# Mutating a minibinder against a Fusobacterium Rrf2 family regulator

The target was an Rrf2 family transcriptional regulator from Fusobacterium.

Target sequence: MNLIRKESEYAIRIVKLLSNFPNNRIIKLKEISDTENISINFAAKILRNLSSKKIVNSFRGSQGGYNLAKKKINYYEIIKAIQGELKIINYKKNESNEVIKTLCKTQELCIENLRTFEIYKNQGREK

Starting binder: SSNVTEEEVEAEVQELADQGFIEELAKQLKKKKGVTATEEEVKDAFVKVQLEFAKENGFNSADDALDAMLDEEEQMEKVQDKLAKIIEAQ

Here is the predicted structure of the unmutated complex.
Amino acid sequence: MNLIRKESEYAIRIVKLLSNFPNNRIIKLKEISDTENISINFAAKILRNLSSKKIVNSFRGSQGGYNLAKKKINYYEIIKAIQGELKIINYKKNESNEVIKTLCKTQELCIENLRTFEIYKNQGREK
Amino acid sequence: SSNVTEEEVEAEVQELADQGFIEELAKQLKKKKGVTATEEEVKDAFVKVQLEFAKENGFNSADDALDAMLDEEEQMEKVQDKLAKIIEAQ
């Protein structure tokens, strides 16, 4: 069992892909699927979820597709959008046990570490 | 029981079509199932499958039903089989 689900990994890869295109270029579902080697159904599902959380914009029509809606986003925000809060352990707020405290601290450190990995929108010239 | 309407599903499937999903699904139906269909025929069949899926599984949101349908490769195989059957019956 993976703490970070496959869909969350794919979501991070998709957001990184979108962040690389200059001037917030609109990228089609098929291009995302082909580039990241993610099945079309998983890519569609992930992009729908990212759009509902306003991480990406979804555009309609024959020239439809996606671009990044945020100037900056970290890995944890993406993970949370896809799978919700990471839970290694589930303990009560006022736990005094030393082992439990250590495990809770470890969870907090994991989440804070993921927050340090930031993705920035490319502001470069489109070619 | 399900409160999902055909209008809600049609709107979602049109959004999928706008993103190129239905075109790719039509290609997969031809390749995997030997079924040739227009994008419109695949769209109409997908609407029927999503409505049926929502009713069978008791979803009250078209979004939730669609997410469940797209979630697993085994589920998508079942969806493709149903699409082929509906299209061939036409």

Every structure and outcome here was computed, and none was measured in a laboratory.

## L16→I and L70→I

Binder L16 grazed target A44 and R48, while L70 packed against target N41 and K45 and made a backbone hydrogen bond with N41. With both mutations, the binder was predicted to hold the target far less firmly. No reliable pose emerged. Isoleucine branches close to the backbone and may have fitted these helices poorly, but neither mutation could be blamed alone.

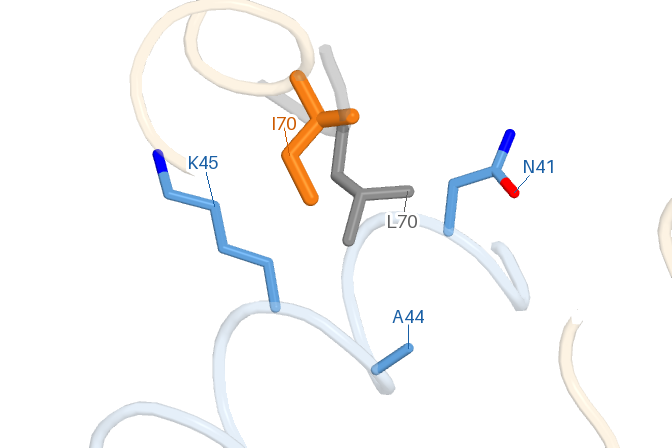
L70→I near target N41, A44 and K45, with the old side chain gray, the new one orange and target residues blue. The close-ups each come from a single predicted structure, whose polar contacts are dashed; the text counts only contacts that most of the models share.

## E73→K

Binder E73 hydrogen-bonded to target S39. With lysine there, binding was likely to be comparable, and the parent sequence stayed. K73 found no lasting partner, suggesting that the S39 bond was dispensable.

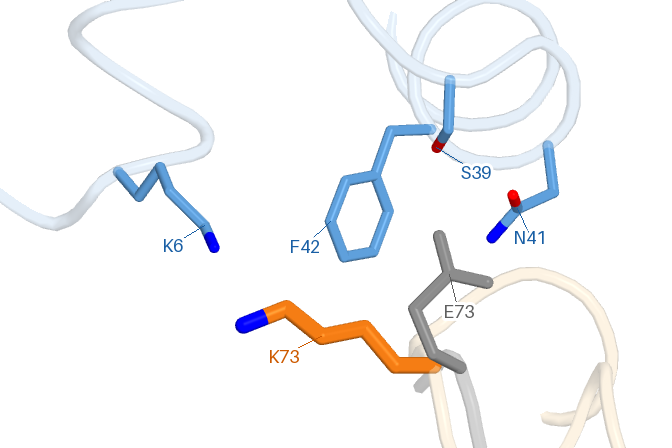
E73→K near target S39, N41 and F42.

## D18→N and E52→A

Binder D18 formed a salt bridge with target R60, while E52 had no stable contact. Given these mutations, the model expected improved binding, and the variant became the parent sequence.

N18 made a backbone hydrogen bond with target K28 and packed against G61 and S62. Binder E15 took up R60, and Q19 moved from target S58, F59 and Y66 to the L29 backbone. Removing the charge at 18 may have let helix 1 settle differently along the target loop, although a contribution from the noncontacting A52 could not be excluded.

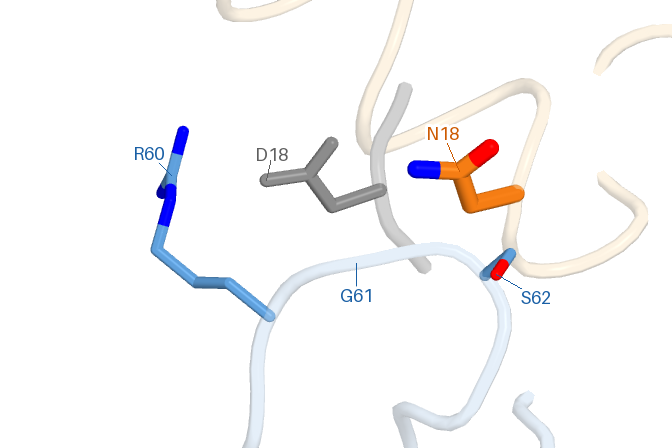
D18→N beside target R60, G61 and S62.

## L70→T

Binder L70, in helix 4, rested against target N41. Carrying threonine instead, the binder was predicted to bind less strongly, so the parent sequence stood. T70 made a backbone hydrogen bond with N41 but lost the packing, and binder D63 let go of target R48. Leucine's longer nonpolar side chain probably seated this helix better.

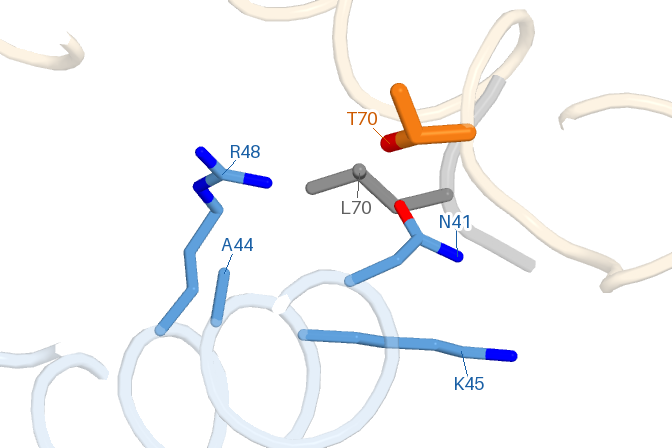
L70→T beside target N41, A44, K45 and R48.

## E15→S and E24→D

Binder E15 paired with target R60 and hydrogen-bonded to the G61 backbone. E24 paired with target K30 and packed on I40, close to the like-charged D34. The predictions marked this variant as probably a worse binder, and it was dropped. S15 only brushed R60, and the shorter D24 lost K30 while remaining near D34. Either missing salt bridge could have explained the decline.

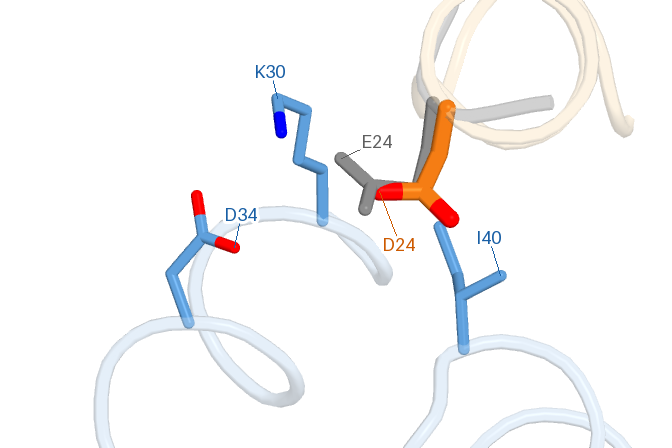
E24→D near target K30, D34 and I40.

## Q19→L and E88→A

Binder Q19 packed against target L29 and hydrogen-bonded with the backbone at L29 and K30, whereas E88 had no lasting contact. With these mutations, the modelled binder held the target much less firmly, and neither was kept. L19 lay against target Y66, and binder E15 and N18 lost contacts with G61. Leucine lacks glutamine's hydrogen-bonding amide, which plausibly anchored this end of helix 1.

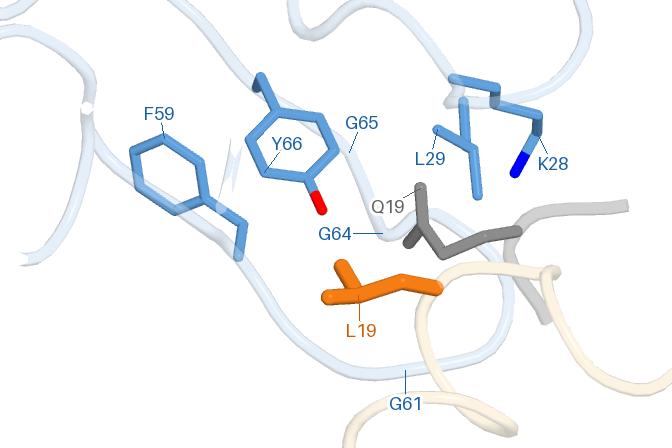
Q19→L among target K28, L29, F59 and Y66.

## D71→E

Binder D71 only skimmed target F42 and K45. With glutamate in its place, predicted binding was better, and this became the parent sequence. E71 formed a salt bridge and a backbone hydrogen bond with K45, while binder F21 and L70 gained packing on target A44. The extra methylene probably brought the acid within reach of the lysine.

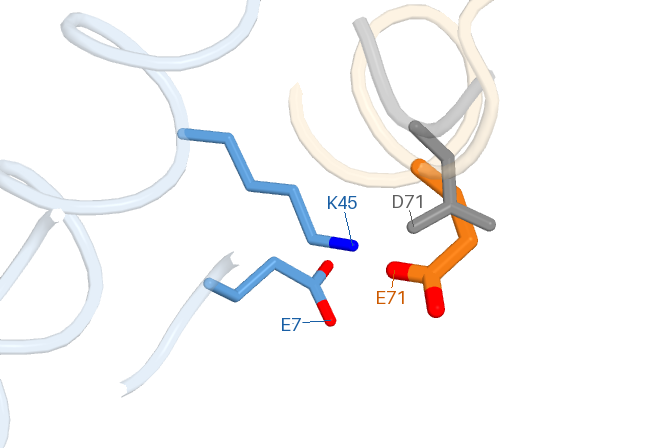
D71→E near target E7 and K45.

## Q19→L and Q80→Y

Binder Q19 still held the target backbone at L29 and K30, and Q80 lightly touched target N41. Given these mutations, the model expected greatly diminished binding, so the parent sequence remained. The variant could not be placed with confidence. A second setback involving L19 pointed toward the lost amide, though Y80 might also have contributed.

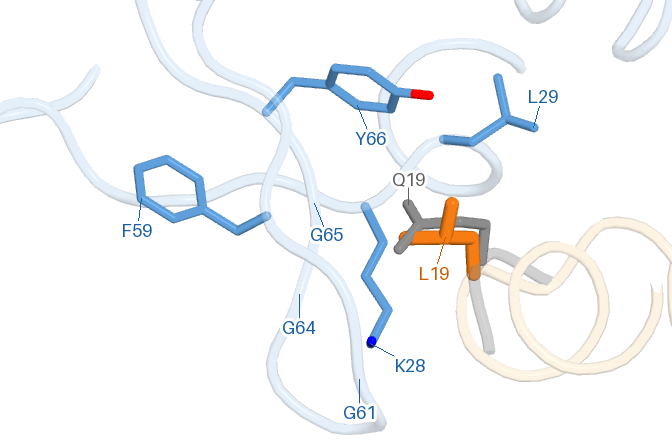
Q19→L near target L29, F59 and Y66, with the variant laid onto the earlier design's pose.

## E15→D and E72→S

Binder E15 engaged target R60 and the G61 backbone, while E72, in a loop, had no regular partner. Edited this way, the binder was predicted to bind more strongly, and both mutations were carried forward. D15 kept the same contacts, S72 made no steady ones, and binder Q19 gained a hydrogen bond to the target G64 backbone. The shorter acid may have drawn helix 1 closer, but the mutations were not tested separately.

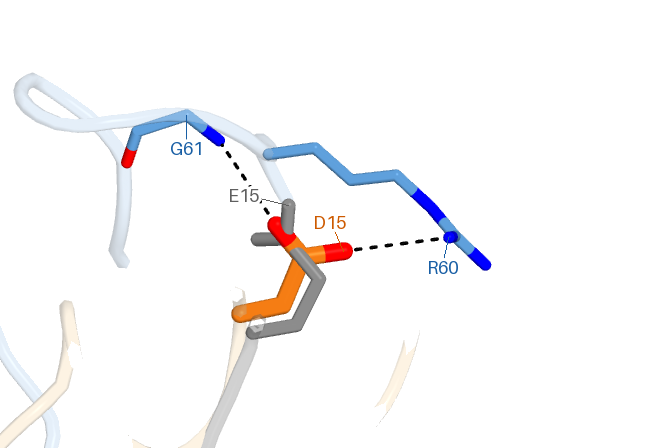
E15→D beside target R60 and G61.

## F21→G and D63→E

Binder F21 packed against target L29, I40, N41 and A44, and D63 formed a salt bridge and a backbone hydrogen bond with target R48. This variant was judged probably a far worse binder and was set aside. It had no trustworthy pose. Glycine would have left a largely hydrophobic patch uncovered and could have loosened helix 2, although E63's share was unknown.

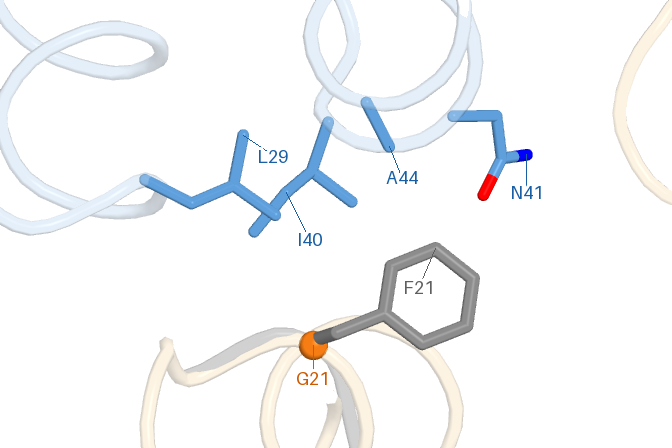
F21→G near target L29, I40, N41 and A44, with the variant laid onto the earlier design's pose.

## D15→H and E73→Q

Binder D15 bonded to target R60 and G61, while E73 grazed target S39, N41 and F42. With these mutations, the predicted hold was less firm, and the parent sequence was retained. H15 still touched R60 but lost the salt bridge and the G61 hydrogen bond, and Q73 had no stable contact. Since position 73 had tolerated lysine, losing the acid at 15 was the likelier cause.

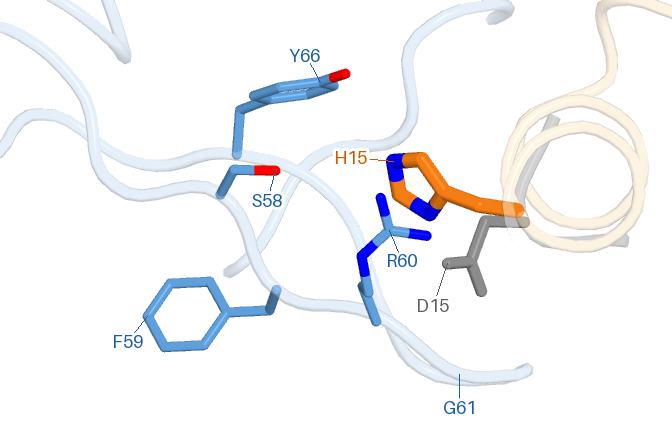
D15→H near target F59, R60 and G61.

## E24→W

Binder E24 paired with target K30 and lay against I40. If it became tryptophan, binding was expected to be much poorer, so glutamate stayed. W24 still packed on I40 but could not form the salt bridge. Binder F21 also lost target A44, and L70 lost target K45, suggesting that the bulky ring disturbed the surrounding fit.

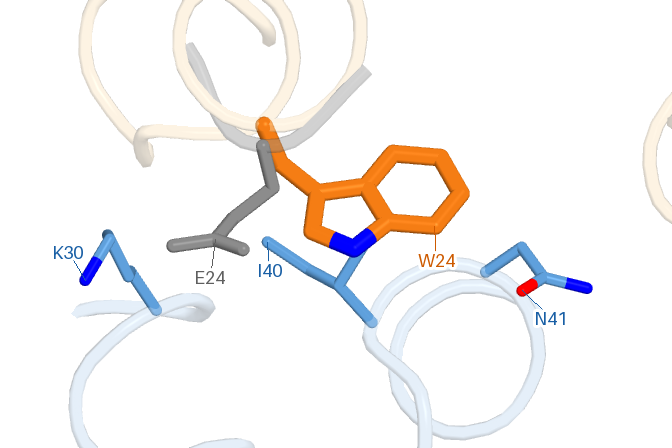
E24→W near target K30, I40 and N41.

## F21→Q and L66→N

Binder F21 covered the patch around target L29 and I40, and L66 packed against target R48. Given both mutations, the model expected sharply diminished binding, and they were discarded. No dependable pose was found. Polar amides were probably poor substitutes for nonpolar packing, though the two positions' effects could not be separated.

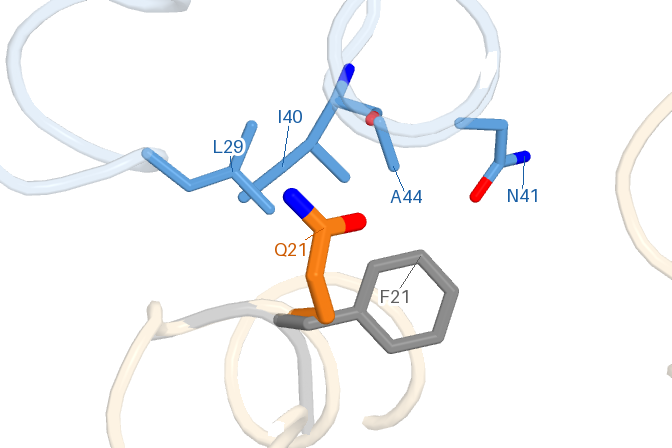
F21→Q near target L29, I40, N41 and A44, with the variant laid onto the earlier design's pose.

## M76→W

Binder M76, in helix 5, packed against target N41. With tryptophan there, the binder was predicted to bind more strongly, making this the parent sequence. W76 kept the packing and added a hydrogen bond to N41, while binder L70 replaced F21 against that residue. An indole offers both a broad face and an NH donor, which likely suited the asparagine.

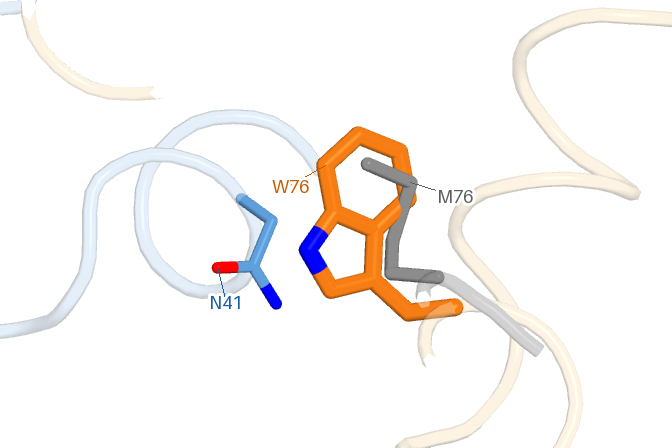
M76→W beside target N41.

## Q19→T and W76→M

Binder Q19 held target L29 and K30, and W76 bonded to target N41. The predictions made this probably a much worse binder, so the parent sequence stood. The pose shifted: T19 lay against target Y66, binder D15 lost target R60 and G61, and M76 only packed on N41. Methionine had supported the earlier pose, so the shift probably came from threonine being too short to replace glutamine.

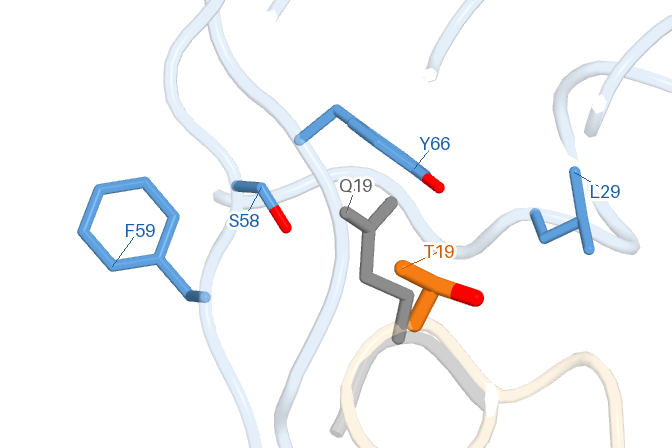
Q19→T near target L29, S58, F59 and Y66, with the old binder laid onto the new pose.

## E23→I

Binder E23 leaned against target K30. With isoleucine, the modelled binder held the target about as firmly, and the parent sequence was kept. I23 made no lasting contact, suggesting that this packing mattered little.

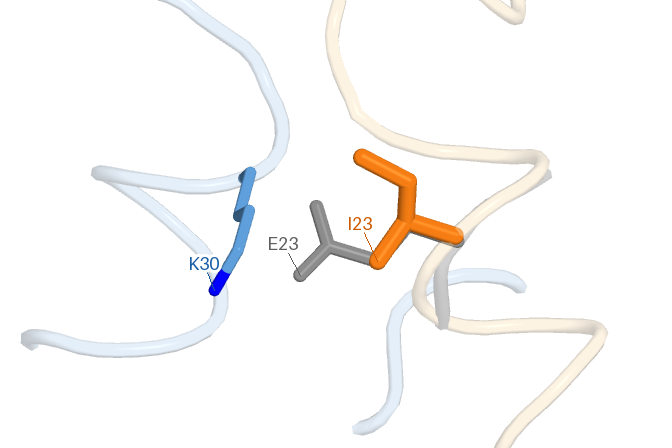
E23→I near target K30.

## The final design

The best design was the M76→W variant, which also carried E15→D, D18→N, E52→A, D71→E and E72→S. It was predicted to bind far better than the starting binder, with a confidently modelled interface.

Final binder: SSNVTEEEVEAEVQDLANQGFIEELAKQLKKKKGVTATEEEVKDAFVKVQLAFAKENGFNSADDALDAMLESEEQWEKVQDKLAKIIEAQ

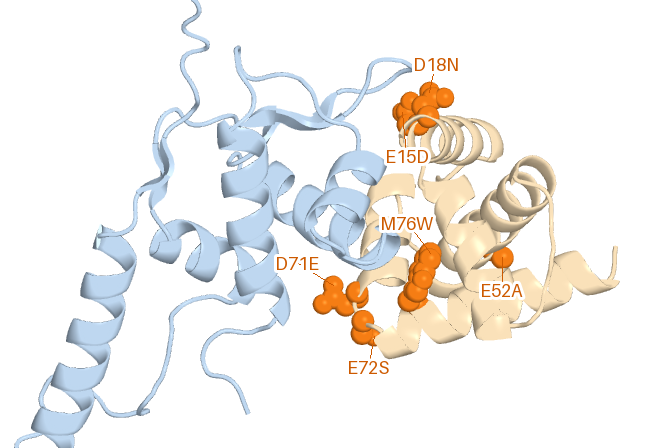
The final complex, with the target pale blue, the binder pale orange and side chains that differ from the start as orange spheres.

## What this target wants

The predictions favored acids facing the target's basic residues: binder D15 at R60, E24 at K30, E71 at K45, and E12, D63 and D67 at R48. Reach appeared to matter, with glutamate preferred over aspartate at 71. Binder N18 and Q19 supplied hydrogen bonds around target K28 to K30.

The favored designs also kept nonpolar packing, with binder F21 on target L29, I40 and A44, L70 on N41, A44 and K45, and L66 on R48. At binder position 76, tryptophan both covered and hydrogen-bonded to target N41.

The predictions argued against replacing binder Q19 or F21, removing the acid at 15, adding bulk at 24, or putting β-branched residues at 70, although much of that evidence came from paired mutations. Binder positions 23 and 73 appeared tolerant of change.